The target, an acyl carrier protein from Eubacteriales: MSIKNEILTLIKSKTKLSSSVTETTHLYKDLHFDSLSYVSLLMAVENHFNVTIGLPEMGRCLVVGQMIELVEEKIRRE

The starting antibody Fv: VH: QVQLQQSDAELVKPGASVKISCKASGYVSTRLPVHWAKQKPEQGLEWIGYIRPNNGETKYNEKFKGKATLTADKSSSTAYMQLNSLTSEDSAVYFCKRLSLGHWGQGTTLTVSS VL: DIQMTQSPASLSVSVGETVTITCRASENINGYLAWYQQKQGKSPQLLVYAGDMLADGVPSRFSGSGSGTQYSLKINSLQSEDFGSYYCQHFKNNPWTFGGGTRLEIK

Folding the sequences together gives this model.
């Protein structure tokens, strides 16, 4: 699933931690994102996949697996 | 899962043009870019460019501007690369792939021979 | 343009040996680095992405490491099916440059 691999690459580029990143990883709790780095990641995801992530959806992407599912859903809806 | 099927091998004369196709089977979003690469037998891989089918956005490696033209047909899930003014230096295998880390097509061999 | 210097260009090794292939980028590519395996007559196959993430279905004898400008692919206990060519590629910015490749041959 290349979408997953691309999202994981974006996430790893935004963290200083070298720990394993999986679908159950929480961006704030496990990778210590703050609001600025989280918004930066969302913008990178939007640009990379040419999708829009609106305000109601931002709170539903805090776990890596949720972000993957949301992006996959948006790509399917085109 | 998505598979990419490229058009058959081509044998062409110098100075001609060729159009190579890359058709996706299964569901494929038109938002996702299709990348193209060149590989000569004794040389490495070179990235040519991409096209994002939904809006026609293209990016080209400067080396291939004027040589390659990328287009796409959203309704048939097919991307195309046209190569112009062919010389023996254009003889290579050409690959398409989806996204930066996506699956590759099987390759299309182009032979430019007088 | 970001240059990718891959070494060695070729290796002759025996089944069971451990192999390390390296790529150096001319500037920081921040983990936007993939490793591909290509068997003769076939298209490239993804082995590693993000510098060190193993792609699905790839045997655990393969591993990636590195950051910044220095990256390595390691193959432990080489198997007969591992012979072929290996390429690194960065995908940080245009152009998305490949390394020159490493041909891995049976000794």
């Amino acid at each position: 699933m290349s979408i997953k691999n691309e999202i994981l690459t974006l996430i790893k580029s935004k963290t200083k931690l070298s720990s394993s990143v999986t679908e159950t990883t929480h961006l704030y709790k496990d990778l210590h994102f703050d609001s600025l780095s989280y918004v930066s990641l969302l913008m990178a995801v939007e640009n990379h996949f040419n999708v829009t992530i609106g305000l109601p959806e931002m709170g539903r992407c805090l776990v890596v697996g949720q972000m993957i599912e949301l992006v996959e859903e948006k790509i399917r809806r085109e | 899962q998505v598979q990419l099927q490229q058009s058959d091998a081509e044998l062409v004369k110098p100075g001609a043009s060729v159009k190579i196709s890359c058709k996706a089977s299964g569901y494929v979003s038109t938002r996702l870019p299709v990348h193209w690469a060149k590989q000569k037998p004794e040389q490495g891989l070179e990235w040519i460019g991409y096209i994002r089918p939904n809006n026609g956005e293209t990016k080209y490696n400067e080396k291939f501007k004027g040589k390659a033209t990328l287009t796409a047909d959203k309704s048939s899930s097919t991307a195309y690369m046209q190569l112009n003014s062919l010389t023996s230096e254009d003889s290579a295998v050409y690959f398409c792939k989806r996204l930066s880390l996506g699956h590759w097509g099987q390759g299309t061999t182009l032979t430019v021979s007088s | 343009d970001i240059q990718m210097t891959q070494s060695p260009a070729s290796l002759s090794v025996s089944v069971g040996e451990t192999v390390t292939i390296t790529c150096r980028a001319s500037e920081n590519i921040n983990g936007y680095l993939a490793w591909y395996q290509q068997k003769q007559g076939k298209s490239p196959q993804l082995l590693v992405y993000a510098g060190d993430m193993l792609a699905d279905g790839v045997p655990s004898r393969f591993s990636g490491s590195g950051s910044g400008t220095q990256y390595s692919l390691k193959i432990n206990s080489l198997q007969s099916e591992d012979f072929g060519s290996y390429y690194c590629q960065h995908f940080k910015n245009n152009p998305w440059t490949f390394g020159g490749g490493t041909r891995l041959e049976i000794k």

The site is mostly helical. The light chain lies along the target helix from Asn5 to Ser13, the third heavy loop meets target Ser2, Asn5 and Glu6, and the first two heavy loops reach target Asn50, Ile75 and Glu78. Antibody residues are marked heavy or light and numbered sequentially along each chain. Every structure and change in binding here is computed rather than measured. Each variant is built on the best design so far, the incumbent, and compared with it.

The first replacement is heavy leucine 99 to tyrosine, where the leucine rests against target Ser2 and Glu6. In this variant, predicted recognition of the target is poorer. The tyrosine keeps target Ser2 but trades Glu6 for Ile3, which heavy Leu32 now touches too. The ring may be too bulky to sit where leucine does.

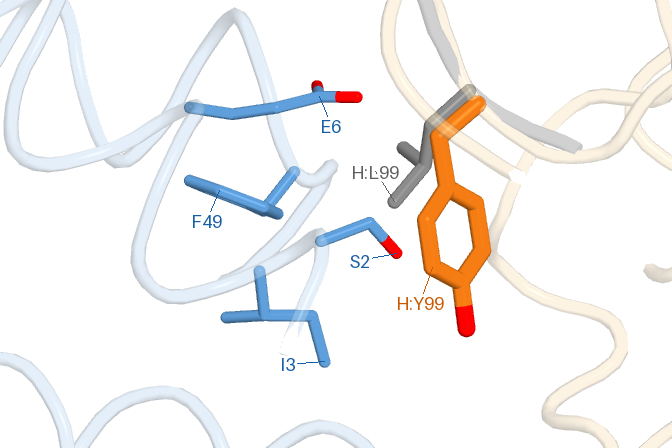
Heavy leucine 99 (gray) to tyrosine (orange), with target Ser2, Ile3, Glu6 and Phe49 in blue. Throughout, dashed lines are the polar contacts of just the one model drawn; some don't hold up in repeat predictions, and the text doesn't count them.

Heavy threonine 30 to serine comes with heavy arginine 52 to lysine. The threonine hydrogen-bonds to target Glu78, and the arginine lies against target Asn50. Introduce the pair and you get a decline in predicted binding. Serine preserves the bonds, whereas lysine only grazes target Asn47 and Asn50. That points to the loss of arginine's flat guanidinium group, though neither replacement is tested alone.

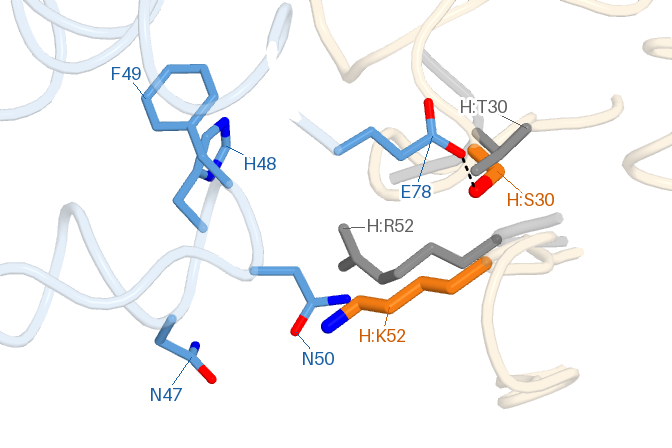
Heavy arginine 52 to lysine and threonine 30 to serine, with target Asn47, Asn50 and Glu78.

Next are heavy serine 100 to aspartate and light tyrosine 32 to histidine. The serine's backbone bonds to target Glu6, while the tyrosine covers target Thr9, Leu10 and Ser13 and bonds to the last. Predicted affinity worsens sharply. The variant cannot be placed reliably on the target, so contacts offer no explanation, although an acid beside target Glu6 could well be repelled.

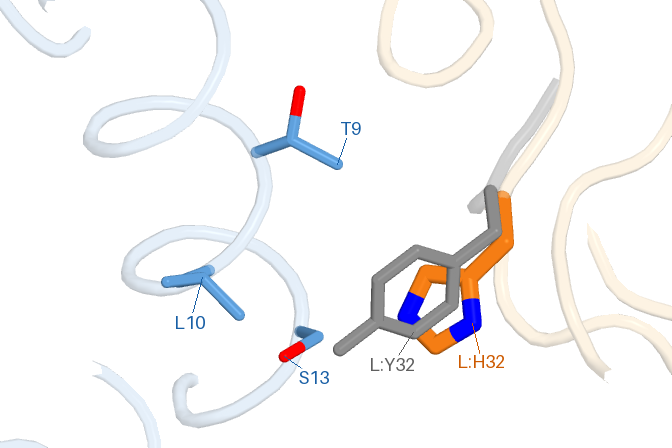
Light tyrosine 32 to histidine, overlaid on the earlier design's pose, with target Thr9, Leu10 and Ser13.

Light glycine 31 to asparagine is paired with light methionine 53 to leucine. The glycine just brushes target Thr9, and the methionine leans on target Lys12. These replacements are predicted to leave the antibody binding more tightly, and the variant becomes the incumbent. The asparagine takes over contact with target Lys12 and bonds to its backbone, while the leucine settles against target Leu8. The added hydrogen bond and the hydrophobic pairing may both help.

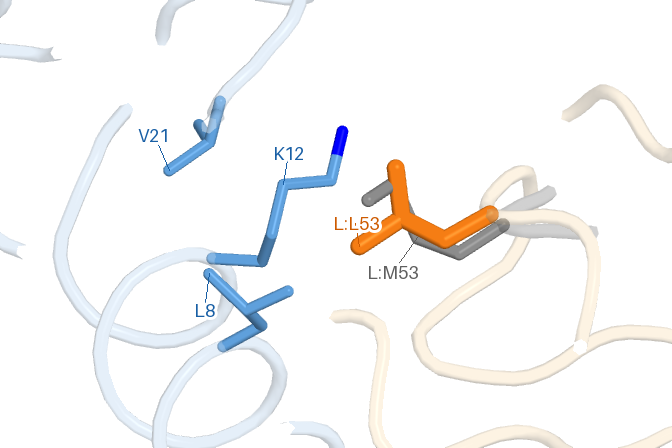
Light methionine 53 to leucine, with target Leu8, Lys12 and Val21.

Heavy leucine 99 to aspartate and light leucine 53 to glutamate alter side chains touching target Glu6 and Leu8, respectively. With these, the antibody's computed binding ranks far below the incumbent's. The glutamate leaves target Leu8 for a salt bridge with Lys12. The aspartate bonds to target His48 but sits close to the negative charge of Glu6. Repulsion and lost hydrophobic contact probably outweigh the new polar bonds.

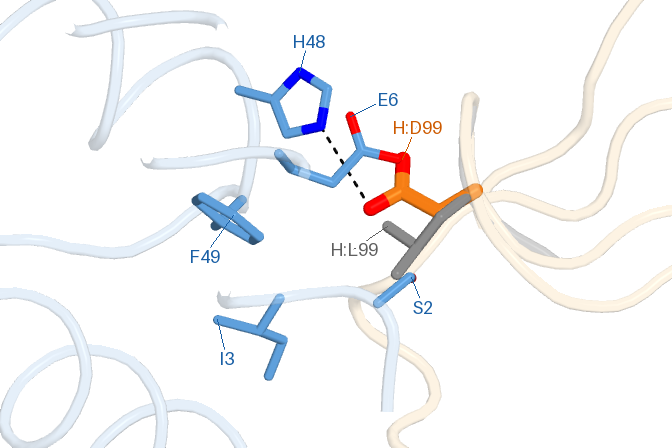
Heavy leucine 99 to aspartate, with target Ser2, Ile3, Glu6, His48 and Phe49.

Now take heavy serine 29 to phenylalanine with light tyrosine 32 to leucine. The serine bonds to target Glu78, and the tyrosine spans target Thr9, Leu10 and Ser13. The computed verdict is strongly destabilizing for binding. Phenylalanine finds no lasting partner, and leucine retains only target Ser13. Light Asn31 also loses target Lys12, and light Phe91 loses target Thr9, so both ends of the interface seem to loosen.

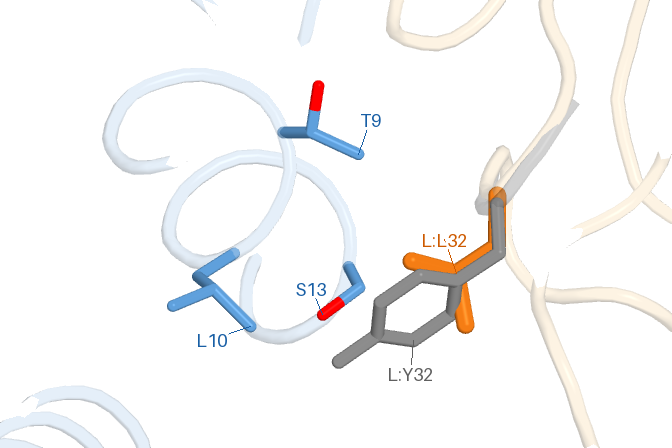
Light tyrosine 32 to leucine, with target Thr9, Leu10 and Ser13.

Heavy serine 29 to phenylalanine appears again, now with heavy glycine 102 to aspartate. The serine holds target Glu78, while the glycine scarcely reaches target Glu6. In this variant, modelled recognition is much poorer. The aspartate bonds to target Ser2, but the phenylalanine is again unengaged, and heavy Arg52 lets go of target His48 and Asn50. The replacement shared with the previous variant is a suspect, since it removes a bonding hydroxyl, but it is not isolated.

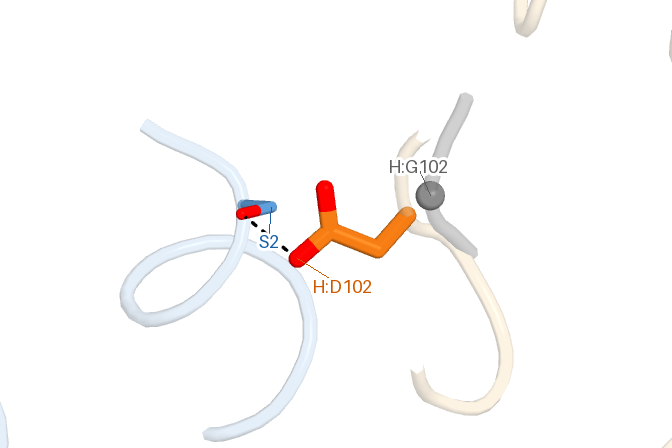
Heavy glycine 102 to aspartate, with target Ser2.

Light tyrosine 32 to histidine is then tried alone, changing the ring that covers target Thr9, Leu10 and Ser13. Make this replacement and predicted binding declines. Histidine touches only target Thr9, and neighbouring light Asn31 loses its hold on target Lys12. The smaller, more polar ring apparently supports this loop less well against the helix.

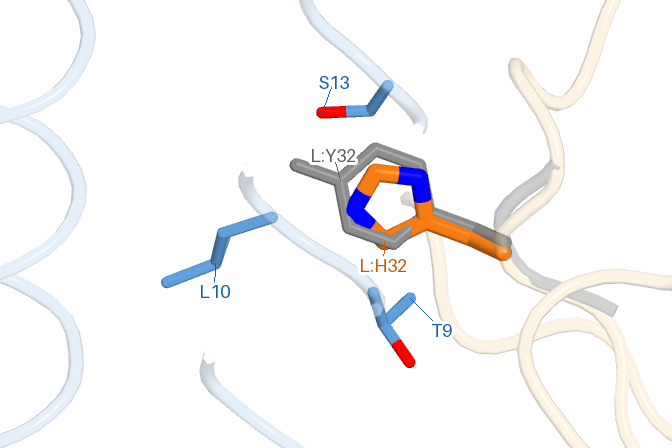
Light tyrosine 32 to histidine, with target Thr9, Leu10 and Ser13.

Heavy threonine 30 to leucine accompanies heavy arginine 31 to histidine. Both original residues hydrogen-bond to target Glu78, and the arginine also bonds to the backbone of target Asn50. Computed affinity worsens. Histidine keeps the bond to target Asn50 and still touches Glu78, but leucine makes no stable contact. Neither position now bonds to that glutamate, which is the likely cost.

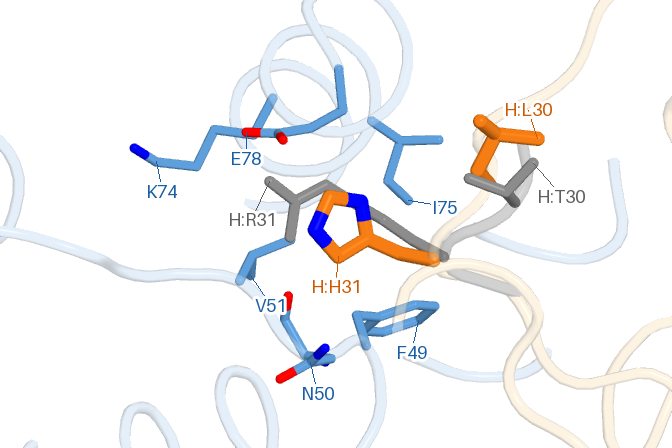
Heavy arginine 31 to histidine and threonine 30 to leucine, with target Asn50, Ile75 and Glu78.

Heavy asparagine 54 to glutamine comes with light tyrosine 49 to glutamine. The asparagine skims target Asn50; the tyrosine, a framework residue, bonds to target Asn5 and lies across it and Leu8. The prediction is that the pair leaves the antibody binding far less tightly. Heavy Gln54 bonds to target Asn50, and light Gln49 to target Thr9 and the Asn5 backbone. Yet light Gln49 misses target Leu8, and heavy Leu32 and Leu101 lose target Ile75 and Asn5, respectively. New hydrogen bonds seem a poor exchange for that packing.

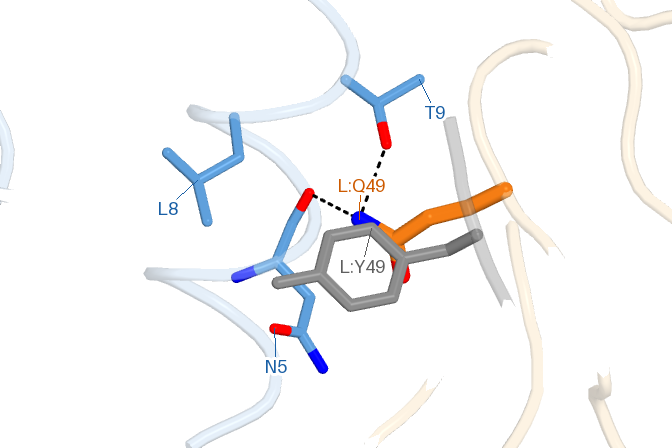
Light tyrosine 49 to glutamine, with target Asn5, Leu8 and Thr9.

Heavy leucine 99 to methionine is combined with light tyrosine 32 to leucine. In the incumbent, heavy Leu99 touches only target Glu6, and the tyrosine covers target Thr9, Leu10 and Ser13. With these replacements, the antibody ranks above the incumbent in predicted binding and takes its place. Methionine reaches target Ile3 and Phe49 as well as Glu6. Light Leu32 keeps only target Ser13, and light Phe91 loses target Thr9. The contacts suggest that the flexible methionine gains by reaching a hydrophobic patch, but the two effects cannot be separated.

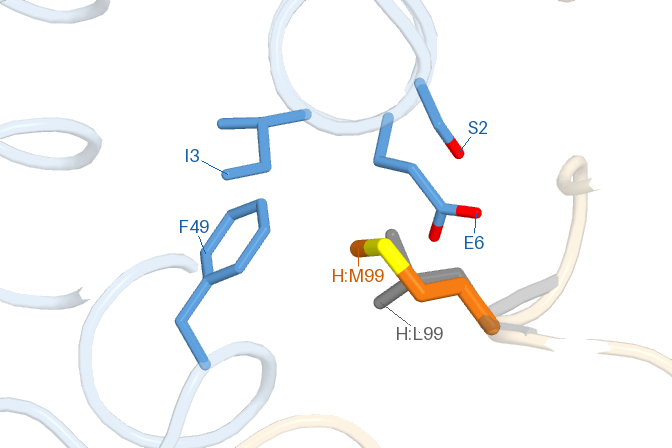
Heavy leucine 99 to methionine, with target Ser2, Ile3, Glu6 and Phe49.

Next come heavy serine 29 to alanine and heavy leucine 101 to aspartate. The serine bonds to target Glu78; the leucine lies against target Asn5 and Glu6, its backbone bonding to the latter. The modelled effect on binding is severely destabilizing. Alanine merely brushes target Ile75, aspartate touches only target Met1, and heavy Ser100 also loses its bond to target Glu6. Plausibly, the new acid drives the loop away from that glutamate.

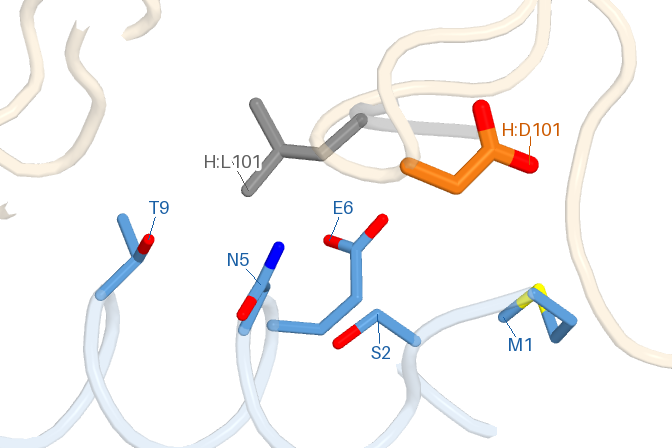
Heavy leucine 101 to aspartate, with target Met1, Ser2, Asn5, Glu6 and Thr9.

Heavy asparagine 55 to threonine and light asparagine 30 to aspartate change one residue that grazes target Asn50 and another that rests on target Ser13. In this variant, predicted recognition is intact but about the same, so the incumbent stays. Both contacts persist, suggesting that these positions tolerate side chains of similar size.

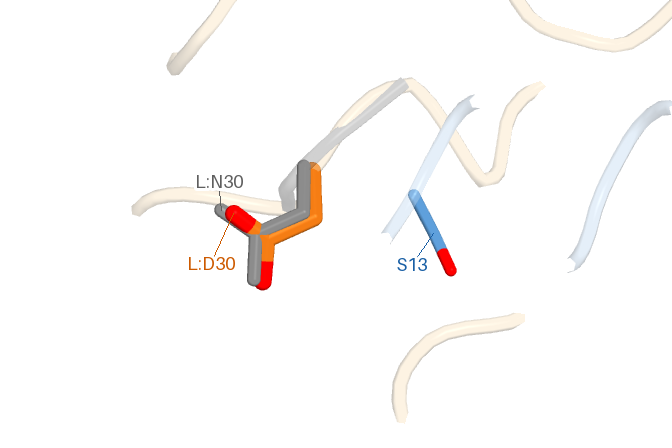
Light asparagine 30 to aspartate, with target Ser13.

Heavy serine 100 to histidine is paired with heavy leucine 101 to glutamate. Both backbones bond to target Glu6, and the leucine also contacts target Asn5 and Glu6. Put these in and the result is a decline in computed binding. Histidine keeps its backbone bond and leans on target Glu6, whereas the new glutamate loses its bond and nearly all contact. Again, an acid at heavy 101 looks ill suited to an acidic neighbour.

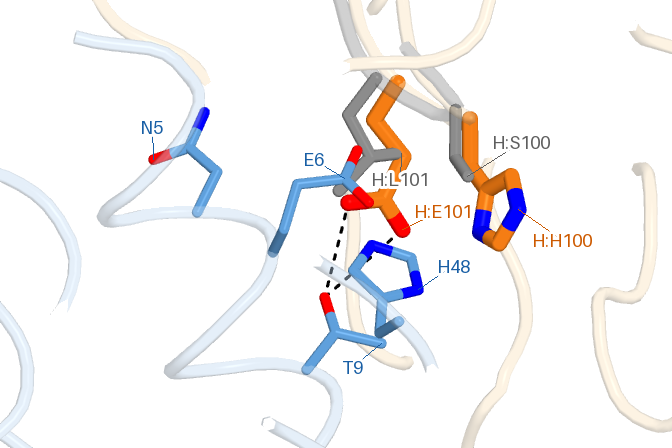
Heavy leucine 101 to glutamate and serine 100 to histidine, with target Asn5, Glu6, Thr9 and His48.

Heavy methionine 99 to phenylalanine alters the side chain touching target Ile3, Glu6 and Phe49. Expected affinity worsens. The ring contacts target Ser2, Ile3 and Glu6 but misses Phe49. Taken with the earlier tyrosine, this suggests that shape and flexibility matter here alongside hydrophobicity.

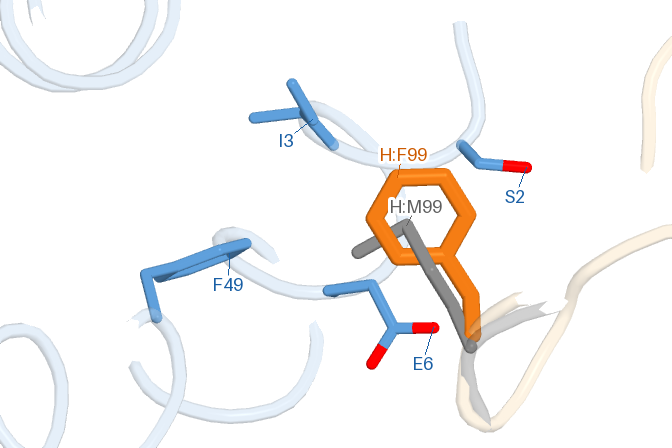
Heavy methionine 99 to phenylalanine, with target Ser2, Ile3, Glu6 and Phe49.

Heavy glycine 56 to aspartate falls at a position with no persistent target contact. It is predicted to leave the antibody binding about as tightly, and is not kept. The aspartate is also unengaged, though heavy Gly102 gains a backbone bond to target Ser2. The charge is presumably tolerated because it lies away from the interface.

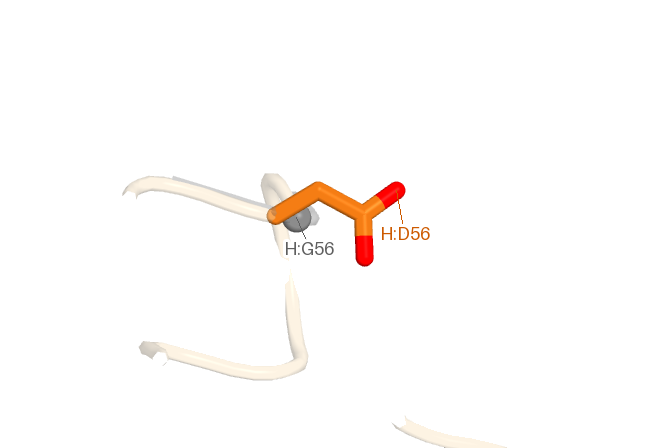
Heavy glycine 56 to aspartate, with no target residue near enough to draw.

Light proline 95 to isoleucine changes a residue in the third light loop that likewise has no regular partner on the target. With it, the antibody's modelled binding ranks above the incumbent's, and the replacement is carried forward. Isoleucine makes no lasting contact itself, but light Phe91 now meets target Thr9 and His48, and light Asn93 bonds to target Asn47. Removing proline's backbone constraint may let the loop settle closer.

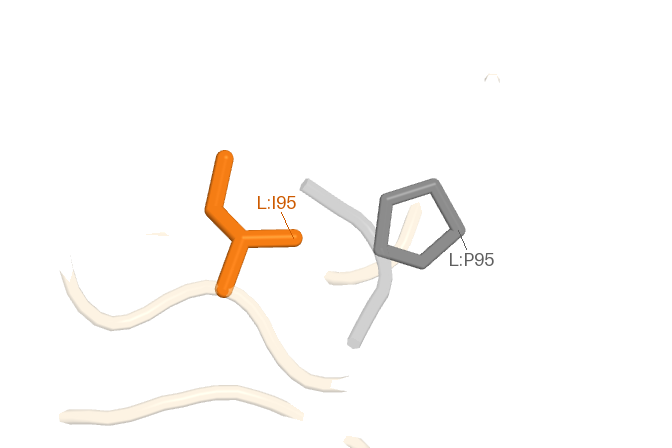
Light proline 95 to isoleucine, with the old antibody overlaid on the new pose and no target residue near enough to draw.

Heavy asparagine 54 to lysine comes with heavy serine 100 to alanine. The asparagine skims target Asn50, and the serine's backbone bonds to target Glu6. The predicted verdict is roughly neutral for binding, and the incumbent stands. Lysine only grazes target Glu78, and heavy Arg52 loses its bond to the target His48 backbone. Alanine preserves the bond to target Glu6, so the serine hydroxyl appears dispensable.

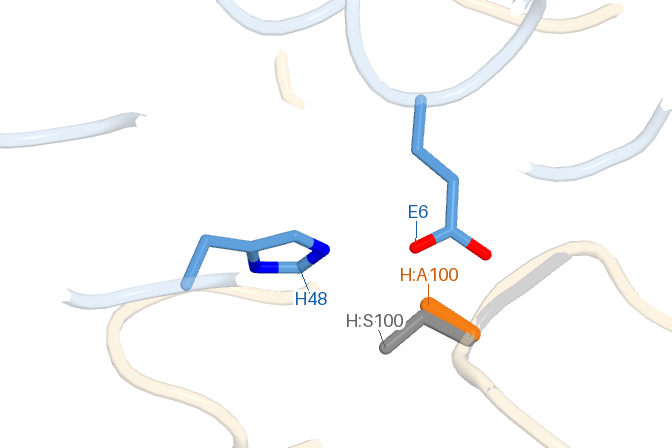
Heavy serine 100 to alanine, with target Glu6 and His48.

The best design overall carries heavy Met99 and light Asn31, Leu32, Leu53 and Ile95. It is predicted to bind far better than the start, with a confidently modelled interface. Its sequence is: VH: QVQLQQSDAELVKPGASVKISCKASGYVSTRLPVHWAKQKPEQGLEWIGYIRPNNGETKYNEKFKGKATLTADKSSSTAYMQLNSLTSEDSAVYFCKRMSLGHWGQGTTLTVSS VL: DIQMTQSPASLSVSVGETVTITCRASENINNLLAWYQQKQGKSPQLLVYAGDLLADGVPSRFSGSGSGTQYSLKINSLQSEDFGSYYCQHFKNNIWTFGGGTRLEIK

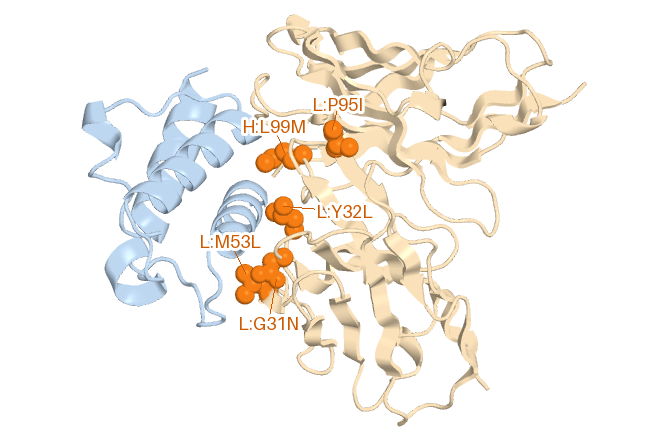
The final complex, with the target pale blue, the antibody pale orange and side chains that differ from the start as orange spheres.

For this target, the predictions favor an uncharged stretch at heavy 99 to 101, facing target Glu6. That means a flexible hydrophobic side chain at heavy 99 to reach target Ile3 and Phe49, leucine at heavy 101, and backbone bonds from heavy 100 and 101, with serine or alanine serving at 100. Along the same helix, they favor aromatic light Tyr49 and aliphatic light Leu53 against target Leu8, with polar light Asn31 and acidic light Asp52 holding target Lys12. Leucine at light 32 is supported only in the company of heavy Met99, while isoleucine at light 95 seems to help indirectly.

At the other end of the site, they favor keeping the small hydroxyl residues at heavy 29 and 30 near target Ile75 and Glu78, and the arginines at heavy 31 and 52 near target Asn50, although that evidence comes from paired replacements. They disfavor aromatic rings at heavy 99 and histidine at light 32, as well as variants that put acids at heavy 99 to 101 or bulky hydrophobic groups at heavy 29 and 30.